Editing a minibinder against 8-oxo-dGTP diphosphatase

The surface covered by this 72-residue minibinder took in two strands of the target, their neighbouring loops, the end of a helix and the C-terminal tail. The target was a gammaproteobacterial 8-oxo-dGTP diphosphatase.

Target sequence: MAQSIVQIIFIRDSLILLGFRQNTKSYDQLWGFPAGRIELGEQPQASALRESLEEVAVEPINLSFLTQLSDPNVDCQHYVYVCDDWKGEIKNAEPYLCREVCWFDIEHLPTDCTPTTQSVIVELRRYLATAYLI

Starting binder: SEENIRLAFKVGGREYRRSAQYDPEEGRIRLRLHSKEIDKEELLEALRKIVKKFENKVVIDVELNGKEYVVR

Structure prediction before any mutation:
């Protein structure tokens, strides 16, 4: 019974946004990207828009699909998006499930991240190594 | 099929770095921005420099603060 999860990487300069998970069934007490279940009949990009508003109170303006990957421990698929432009101010909008949100340098991440965060960072580094077109 | 590309451009003395979607078959680049500090005309001029880098073989569809423009 595979489920589908969206993850959103909010990035500003070299900083990425992580939330500290609490009161969750999976990966409790770990840092991870804002994420949520893709609902029945919902496209992954639409889920990314909805979850951004629900979890961190922003409207993504510029979303790019990064990768799809399988969770190593749970039967689910992750659809991962990068957001480098948004409307609104980031805040923790789901405090029951998220203790706090913090910006981290991609080169100095906390060690207590979810396993999918580690995998996503590899893909994010590849993406960021792409040269800018001027 | 669209490809992710990354653009860098200057408006008002500030450099902006943003992902965009490029369709090489249609010759189109799609870019979306939200900023109260970006002047529309300066943005369109900066994006025309990118069009020239593509030898005028692309058109840029840019959305700035919910309004759409086409750069040729």
């Amino acid at each position: 019974m595979a489920q589908s999860i969206v993850q959103i990487i909010f990035i500003r300069d070299s900083l990425i946004l992580l939330g500290f998970r609490q009161n969750t069934k999976s990966y409790d007490q770990l840092w991870g990207f804002p994420a949520g279940r893709i609902e029945l009949g919902e496209q992954p990009q639409a889920s990314a828009l909805r979850e951004s508003l629900e979890e961190v109170a922003v409207e993504p303006i510029n979303l790019s699909f990064l990768t799809q990957l399988s969770d190593p421990n749970v039967d689910c698929q992750h659809y991962v998006y990068v957001c480098d432009d948004w409307k609104g101010e980031i805040k923790n909008a789901e405090p029951y499930l998220c203790r706090e949100v913090c910006w981290f340098d991609i080169e100095h991440l906390p060690t207590d991240c979810t396993p999918t965060t580690q995998s996503v960072i590899v893909e994010l580094r590849r993406y960021l190594a792409t040269a800018y077109l001027i | 099929s669209e490809e992710n590309i990354r653009l860098a451009f200057k408006v008002g003395g500030r450099e902006y770095r943003r992902s965009a979607q490029y369709d090489p078959e249609e010759g189109r680049i799609r870019l979306r921005l939200h900023s109260k500090e970006i002047d529309k005309e300066e943005l369109l001029e900066a994006l025309r420099k990118i069009v020239k880098k593509f030898e005028n073989k692309v058109v840029i569809d840019v959305e700035l603060n919910g309004k759409e423009y086409v750069v040729r």

All structures were computed, and each edit's effect was inferred from the modelled interface rather than measured. Each step began from the best design so far, the parent sequence, and edits were carried forward only when they improved on it.

Step 1, L33I/K53E, was predicted to weaken binding. The binder's helix residue Lys53 had rested against target Ile134, while Leu33, in its third strand, only grazed target Ile61 and Asp85. The variant could not be placed reliably, and neither edit could be blamed alone.

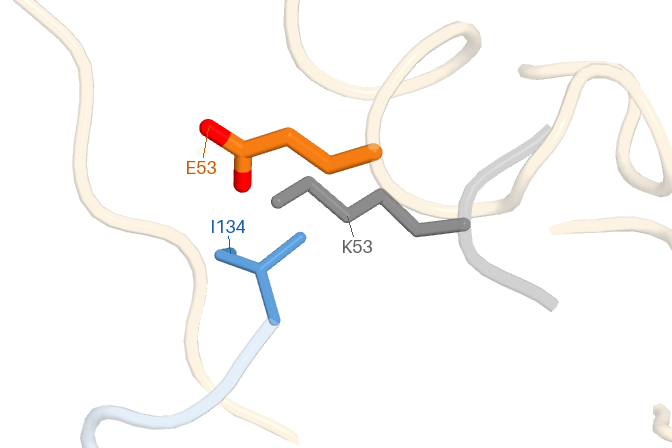
K53E beside target Ile134, with the old side chain in gray, the new one in orange and the target in blue. The close-ups each come from a single predicted structure, whose polar contacts are dashed; some don't hold up in repeat predictions, and the text doesn't count them.

Step 2, I5V, left predicted binding about the same. In the binder's first strand, Ile5 had made no consistent contact. The smaller valine packed against target Leu133, but binder Arg32 lost its hydrogen bond to the backbone of target Ile61. The edit was not kept.

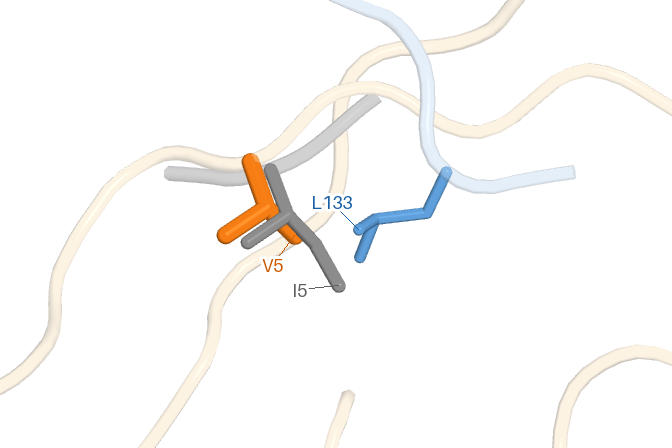
I5V beside target Leu133.

In step 3, H34R was expected to give a weaker binder. The binder's loop residue His34 had lain against target Ile61 and Lys87, its backbone hydrogen bonded to target Asp85. Arginine left the binding mode uncertain, perhaps because a long, positive side chain suited the neighbouring lysine less than a compact ring did.

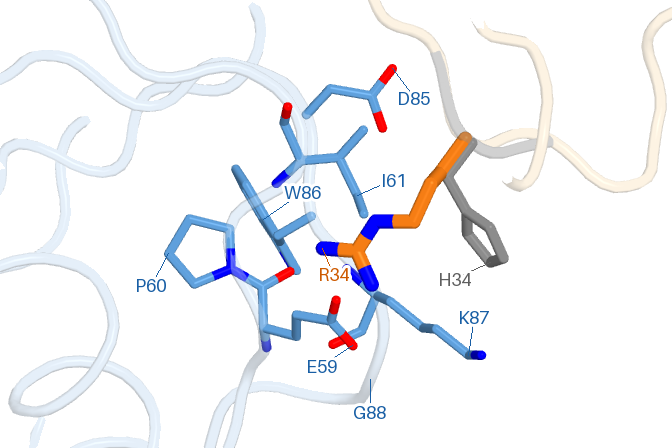
H34R laid onto the parent's pose, near target Ile61, Asp85, Trp86 and Lys87.

Step 4, A8V, was also predicted to weaken binding. Ala8, in the binder's first strand, had shared a backbone hydrogen bond with target Leu133, and no dependable complex emerged with valine. Branching so close to the backbone may have crowded that pairing.

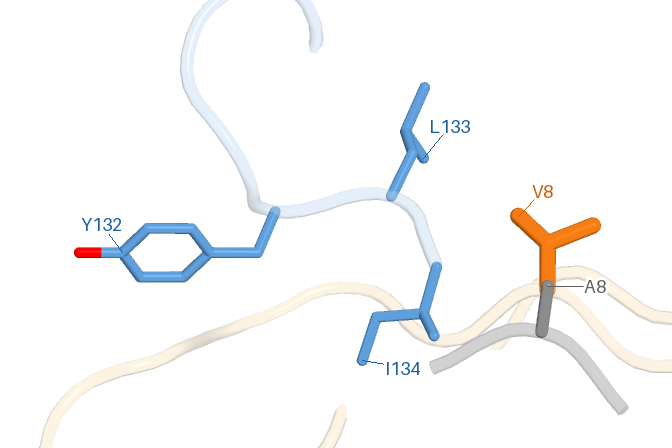
A8V beside target Tyr132, Leu133 and Ile134.

With R6K in step 5, predicted binding weakened. On the same binder strand, Arg6 had packed against target Tyr127 and Leu128 and hydrogen bonded to the latter's backbone. Lysine preserved the charge but gave no clear placement, suggesting that arginine's reach and flat guanidinium group mattered.

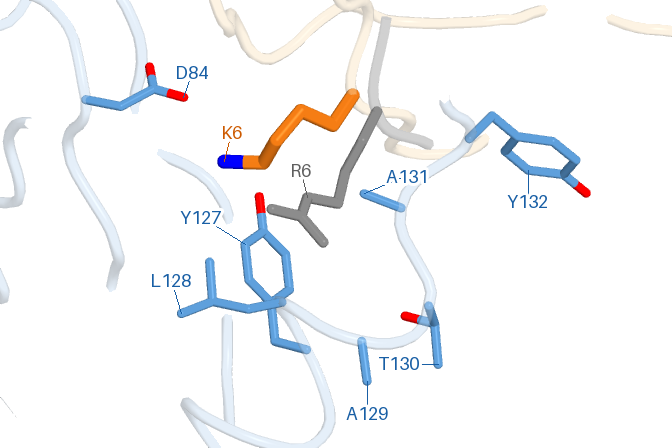
R6K among target residues including Tyr127, Leu128, Thr130 and Tyr132.

Step 6, A8K/S19T, was predicted to strengthen binding. Binder Lys8 retained the backbone bond with target Leu133 and added packing against target Tyr132 and Ile134, plausibly through its long, unbranched stem. In the binder's second strand, Thr19 kept serine's backbone bonds to target Asn62 and Asp84 and its bond to target Tyr127, trading a side-chain bond to Asp84 for packing against target Ser64. Binder Lys53 also gained a bond to the backbone of target Ile134. Both edits entered the parent sequence, with the credit unresolved.

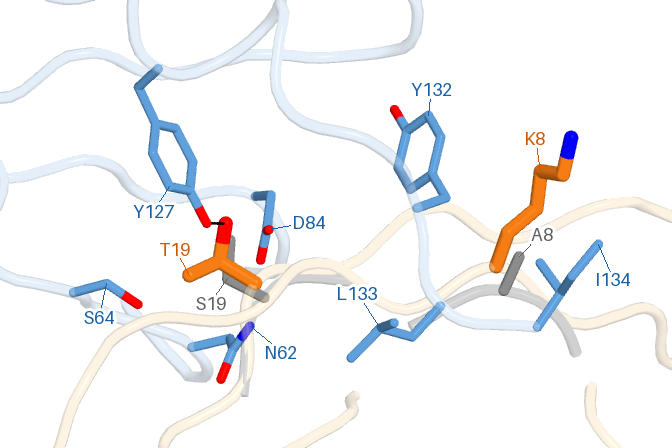
S19T and A8K with target Asn62, Ser64, Asp84, Tyr127 and Tyr132 to Ile134.

Step 7, N4L/L7F/H34W/F54S, was expected to produce a much weaker binder. Binder Asn4 had hydrogen bonded to the backbone of target Phe65, which a leucine side chain cannot do, and serine removed the binder's Phe54 ring from target Leu133. Binder Leu7 and His34 both became bulkier. With no trustworthy complex, these possible costs could not be separated.

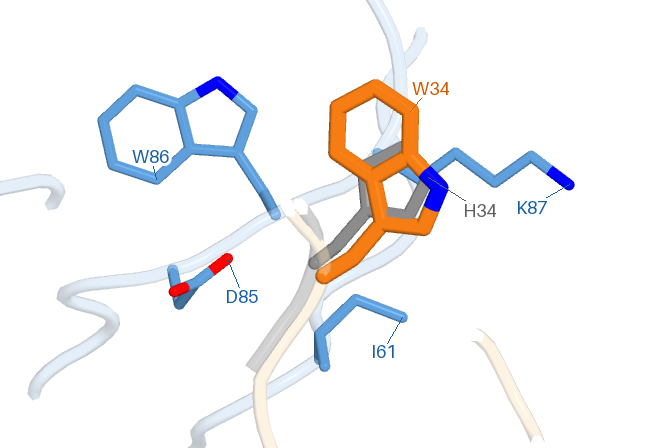
H34W laid onto the parent's pose, near target Ile61, Asp85, Trp86 and Lys87.

Step 8 repeated I5V, and this time it was predicted to strengthen binding. Binder Ile5 now already touched target Leu133; valine held that contact and added a backbone hydrogen bond to target Tyr127. The edit was kept. Its value apparently depended on the background created in step 6.

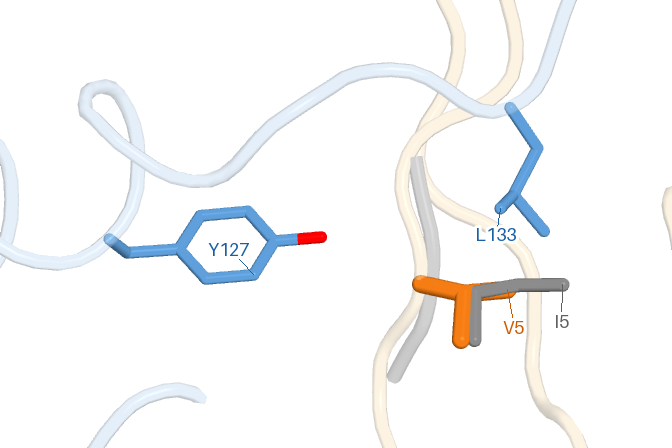
I5V with target Tyr127 and Leu133.

In step 9, K8A/L33I/F54L was predicted to weaken binding greatly. Alanine removed the binder side chain that had lain against target Tyr132 and Ile134, while leucine replaced the ring touching target Leu133. Trimming two tail contacts together may have been too costly, though the variant's position was unresolved and L33I could have contributed.

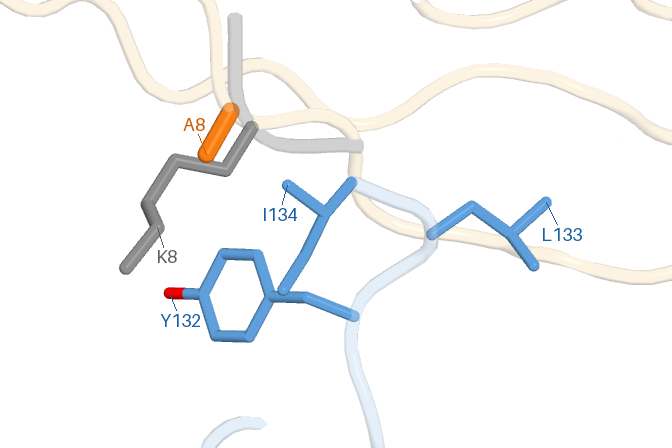
K8A beside target Tyr132, Leu133 and Ile134.

Step 10, L7Y/R17A/R32V/K53L, was likewise expected to give a far weaker binder. Binder Leu7, Arg17, Arg32 and Lys53 had contacted target Leu133, Tyr132, Ile61 and Ile134, respectively. The edits shortened both arginines and removed the amine that bonded to the tail's backbone. No convincing complex remained to show which mattered most.

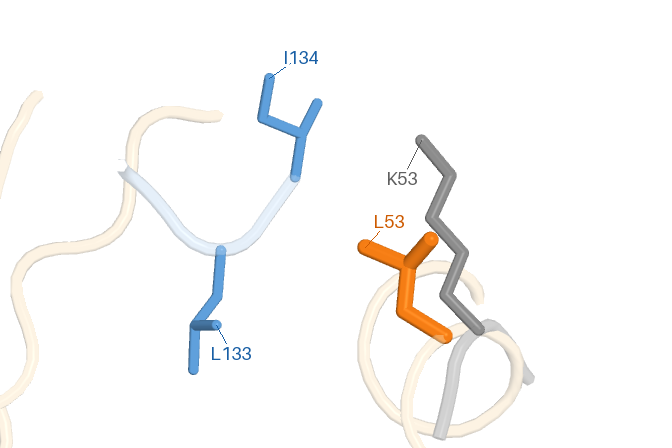
K53L laid onto the parent's pose, beside target Leu133 and Ile134.

Step 11, L7V/K36E/K53E, was expected to yield a stronger binder. The contacts did not readily explain this. Binder Val7 gave up leucine's packing against target Leu133 and only brushed target Tyr132, while binder Glu53 lost lysine's hydrogen bond and most of its contact with target Ile134. The binder's loop position 36 had no stable contact either way, although its Ile29 newly reached target Leu133. All three edits were carried forward.

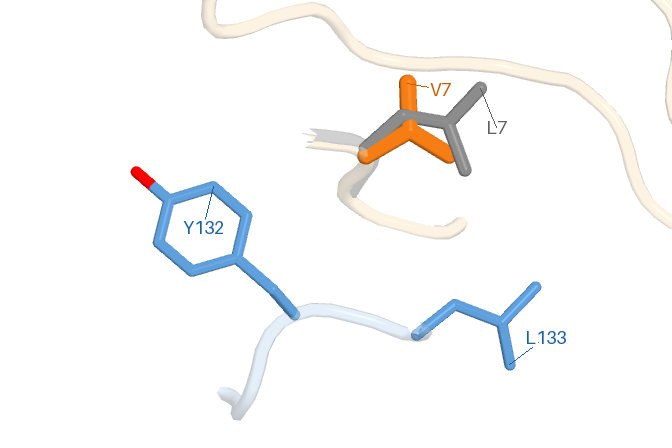
L7V beside target Tyr132 and Leu133.

Step 12, T19S/E53K, reversed two earlier edits and was predicted to weaken binding. Binder Ser19 kept the hydrogen bonds but lost threonine's packing against target Ser64 and Tyr127. Binder Lys53 regained packing with target Ile134, and binder Tyr22 met target Leu133. Threonine's missing methyl group was a plausible cause, but the charge reversal could not be excluded.

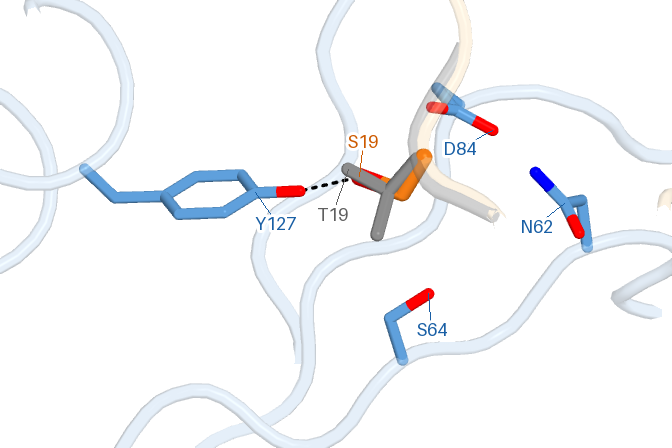
T19S with target Asn62, Ser64, Asp84 and Tyr127.

For step 13, R17H/R32V/F54H, the prediction was much weaker binding. The binder shifted on the target. Its His17 kept arginine's contact with target Tyr132 and formed hydrogen bonds to target Asn62, Ser64 and Asp84, but its Val32 left target Ile61, and its residue 54 moved from target Leu133 to Ile134. Binder Asn4 and Val5 also lost their hydrogen bonds. The new bonds apparently did not make up for the disrupted ones.

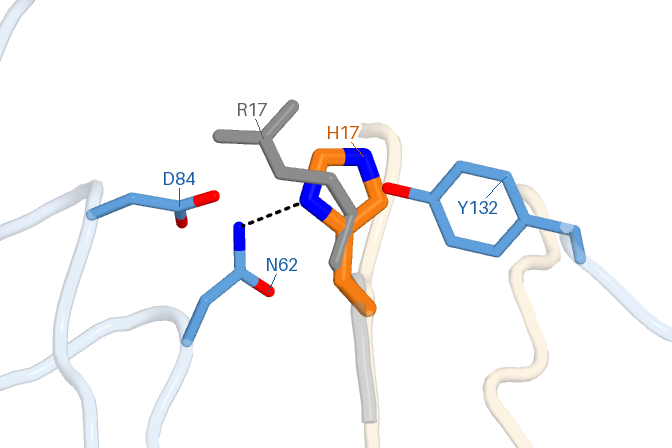
R17H with target Asn62, Asp84 and Tyr132, with the parent laid onto the variant's pose.

Step 14, L33V/H34R/G66D, was predicted to weaken binding sharply. Binder Leu33 had been marginal to the interface and binder Gly66 had no lasting contact. The variant had no well-defined placement. Taking histidine away from target Ile61 and Lys87 was the natural suspect, since H34R alone had been unfavorable in step 3.

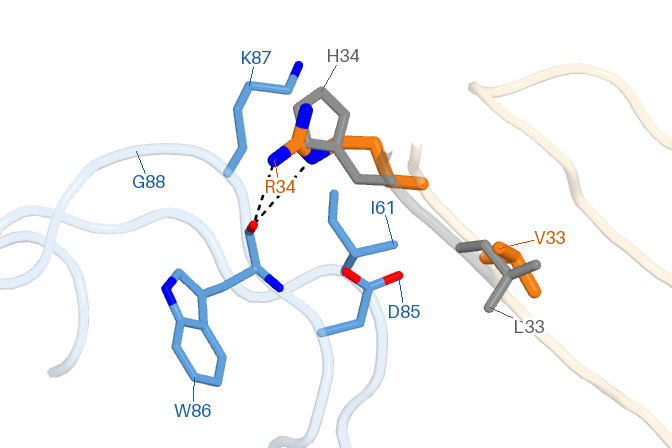
H34R and L33V near target Ile61, Asp85, Trp86 and Lys87.

In step 15, R17I/I29E/R32K was expected to make a much weaker binder. Binder Arg17 had leaned on target Tyr132, and the binder's third-strand Ile29 and Arg32 on target Leu133 and Ile61. Putting a carboxylate beside a leucine may have been costly, but the complex was too uncertain to tell.

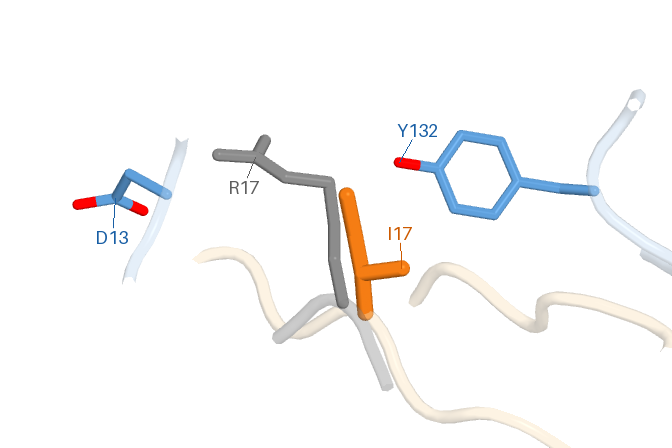
R17I laid onto the parent's pose, near target Asp13 and Tyr132.

Step 16, K8R/Q21M/I50L/F54Q, was predicted to weaken binding greatly. In the binder's second strand, methionine lost Gln21's hydrogen bond to target Ser64. In its helix, polar Gln54 contacted target Ile134 instead of Leu133, while Leu50 stayed against Ile134. Binder Arg8 kept target Tyr132 and paired backbones with Ile134, but binder Arg18 lost its bond to the backbone of target Asp84. Gains at binder Val7, Thr19 and Tyr22 apparently did not compensate.

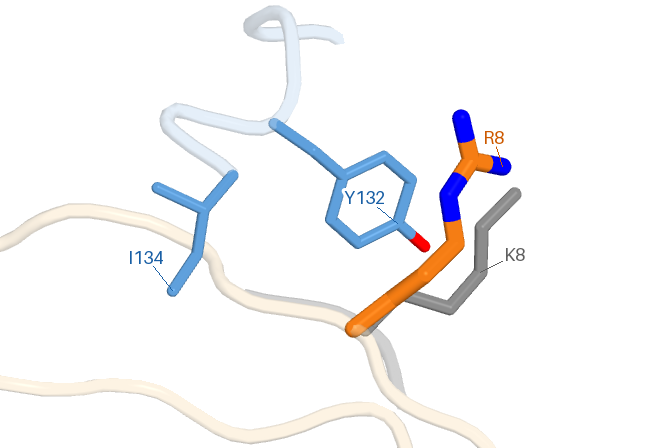
K8R with target Tyr132 and Ile134.

Step 17, V5Y/L33R, was expected to give a far weaker binder. Binder Val5 had sat against target Leu133, its backbone bonded to target Tyr127. Tyrosine may have been too large there, and arginine in place of the scarcely interacting binder Leu33 may have disturbed the binder's own fold. There was no reliable structure to check either idea.

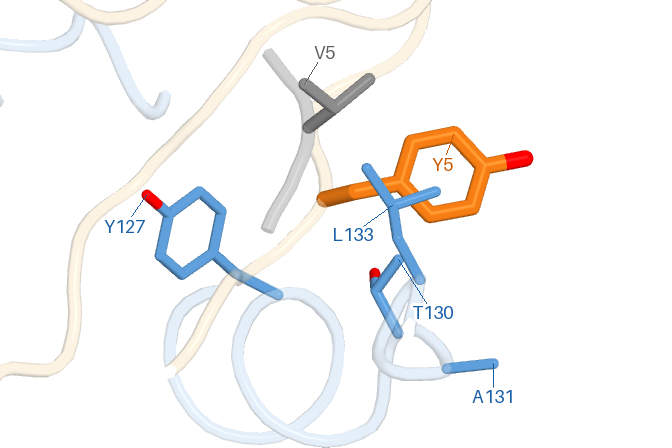
V5Y near target Tyr127, Thr130, Ala131 and Leu133.

Step 18, L33I/S35D/F54L/E63V, was predicted to strengthen binding. Binder Leu54 packed against both target Leu133 and Ile134, where phenylalanine had reached only Leu133, and binder Arg32 gained a backbone hydrogen bond to target Asn62. Binder Ile33 remained peripheral, and binder positions 35 and 63 made no consistent contact. All four edits joined the parent sequence. L33I and F54L had also appeared in step 9, which suggested K8A as the problem there, although the backgrounds differed.

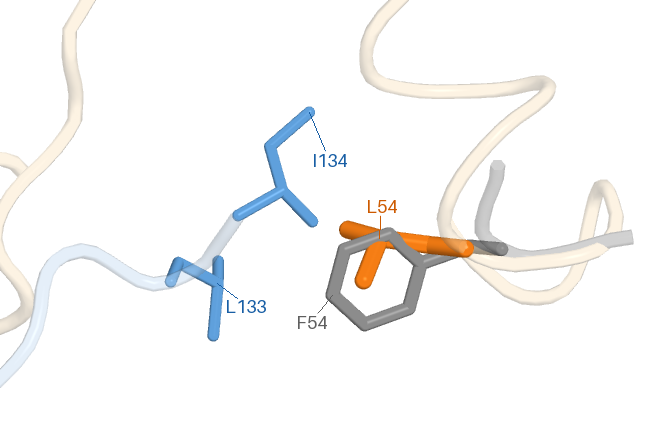
F54L beside target Leu133 and Ile134.

With V5I/V7L/V63D in step 19, predicted binding became far weaker. Binder Val5 and Val7 had both packed against target Leu133, so enlarging them together may have crowded it. Aspartate also put a charge into the binder's fourth strand, at a position without steady target contact. The variant could not be positioned with confidence, and the parent sequence stood.

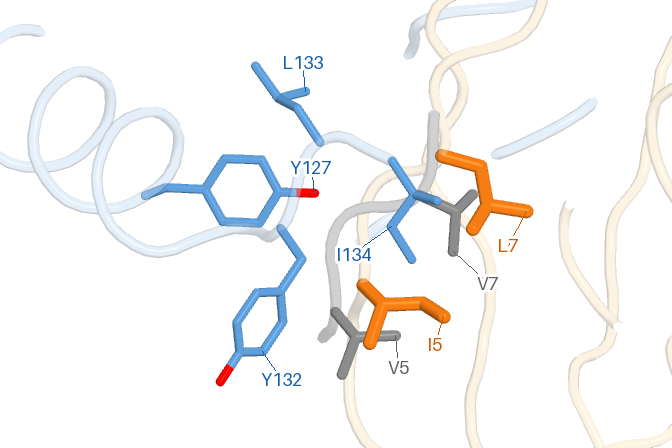
V7L and V5I with target Tyr127, Tyr132, Leu133 and Ile134.

The best design came from step 18 and was expected to be a much stronger binder than the start. It carried I5V/L7V/A8K/S19T/L33I/S35D/K36E/K53E/F54L/E63V.

Final binder: SEENVRVKFKVGGREYRRTAQYDPEEGRIRLRIHDEEIDKEELLEALRKIVKELENKVVIDVVLNGKEYVVR

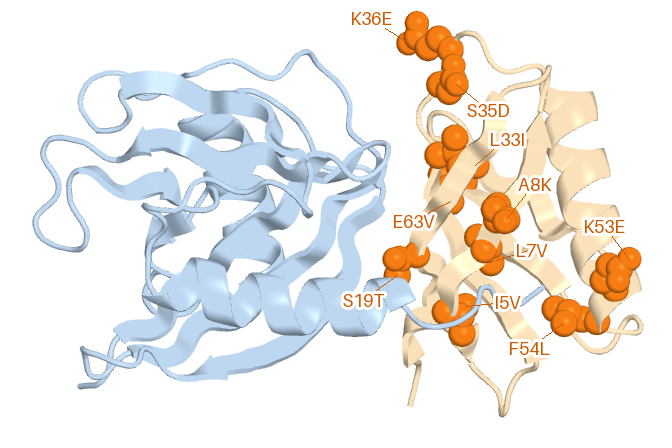
The final complex, with the target in pale blue, the binder in pale orange and side chains that differ from the start as orange spheres.

Overall, the predictions favored a binder that surrounded the target's Tyr132, Leu133 and Ile134 with modest hydrophobic side chains and long aliphatic stems: Val5, Val7, Lys8, Arg17, Ile50 and Leu54. They also favored binder Arg6 against the end of the target's helix, and compact binder His34 against target Ile61 and Lys87. Along the target's strands, the preferred design kept polar partners, with binder Asn4 bonding to target Phe65, binder Arg18 forming a salt bridge with target Asp85, binder Gln21 bonding to target Ser64 and binder Arg32 lying over target Ile61 and Asn62. Binder Thr19 supplied both a hydroxyl and packing at target Tyr127.

Single edits argued against lysine at binder position 6, valine at 8 and arginine at 34. Less directly, the combined edits disfavored aromatic residues at binder positions 5 and 7, polar residues at 29 and 54, and replacing the arginines at 17 and 32.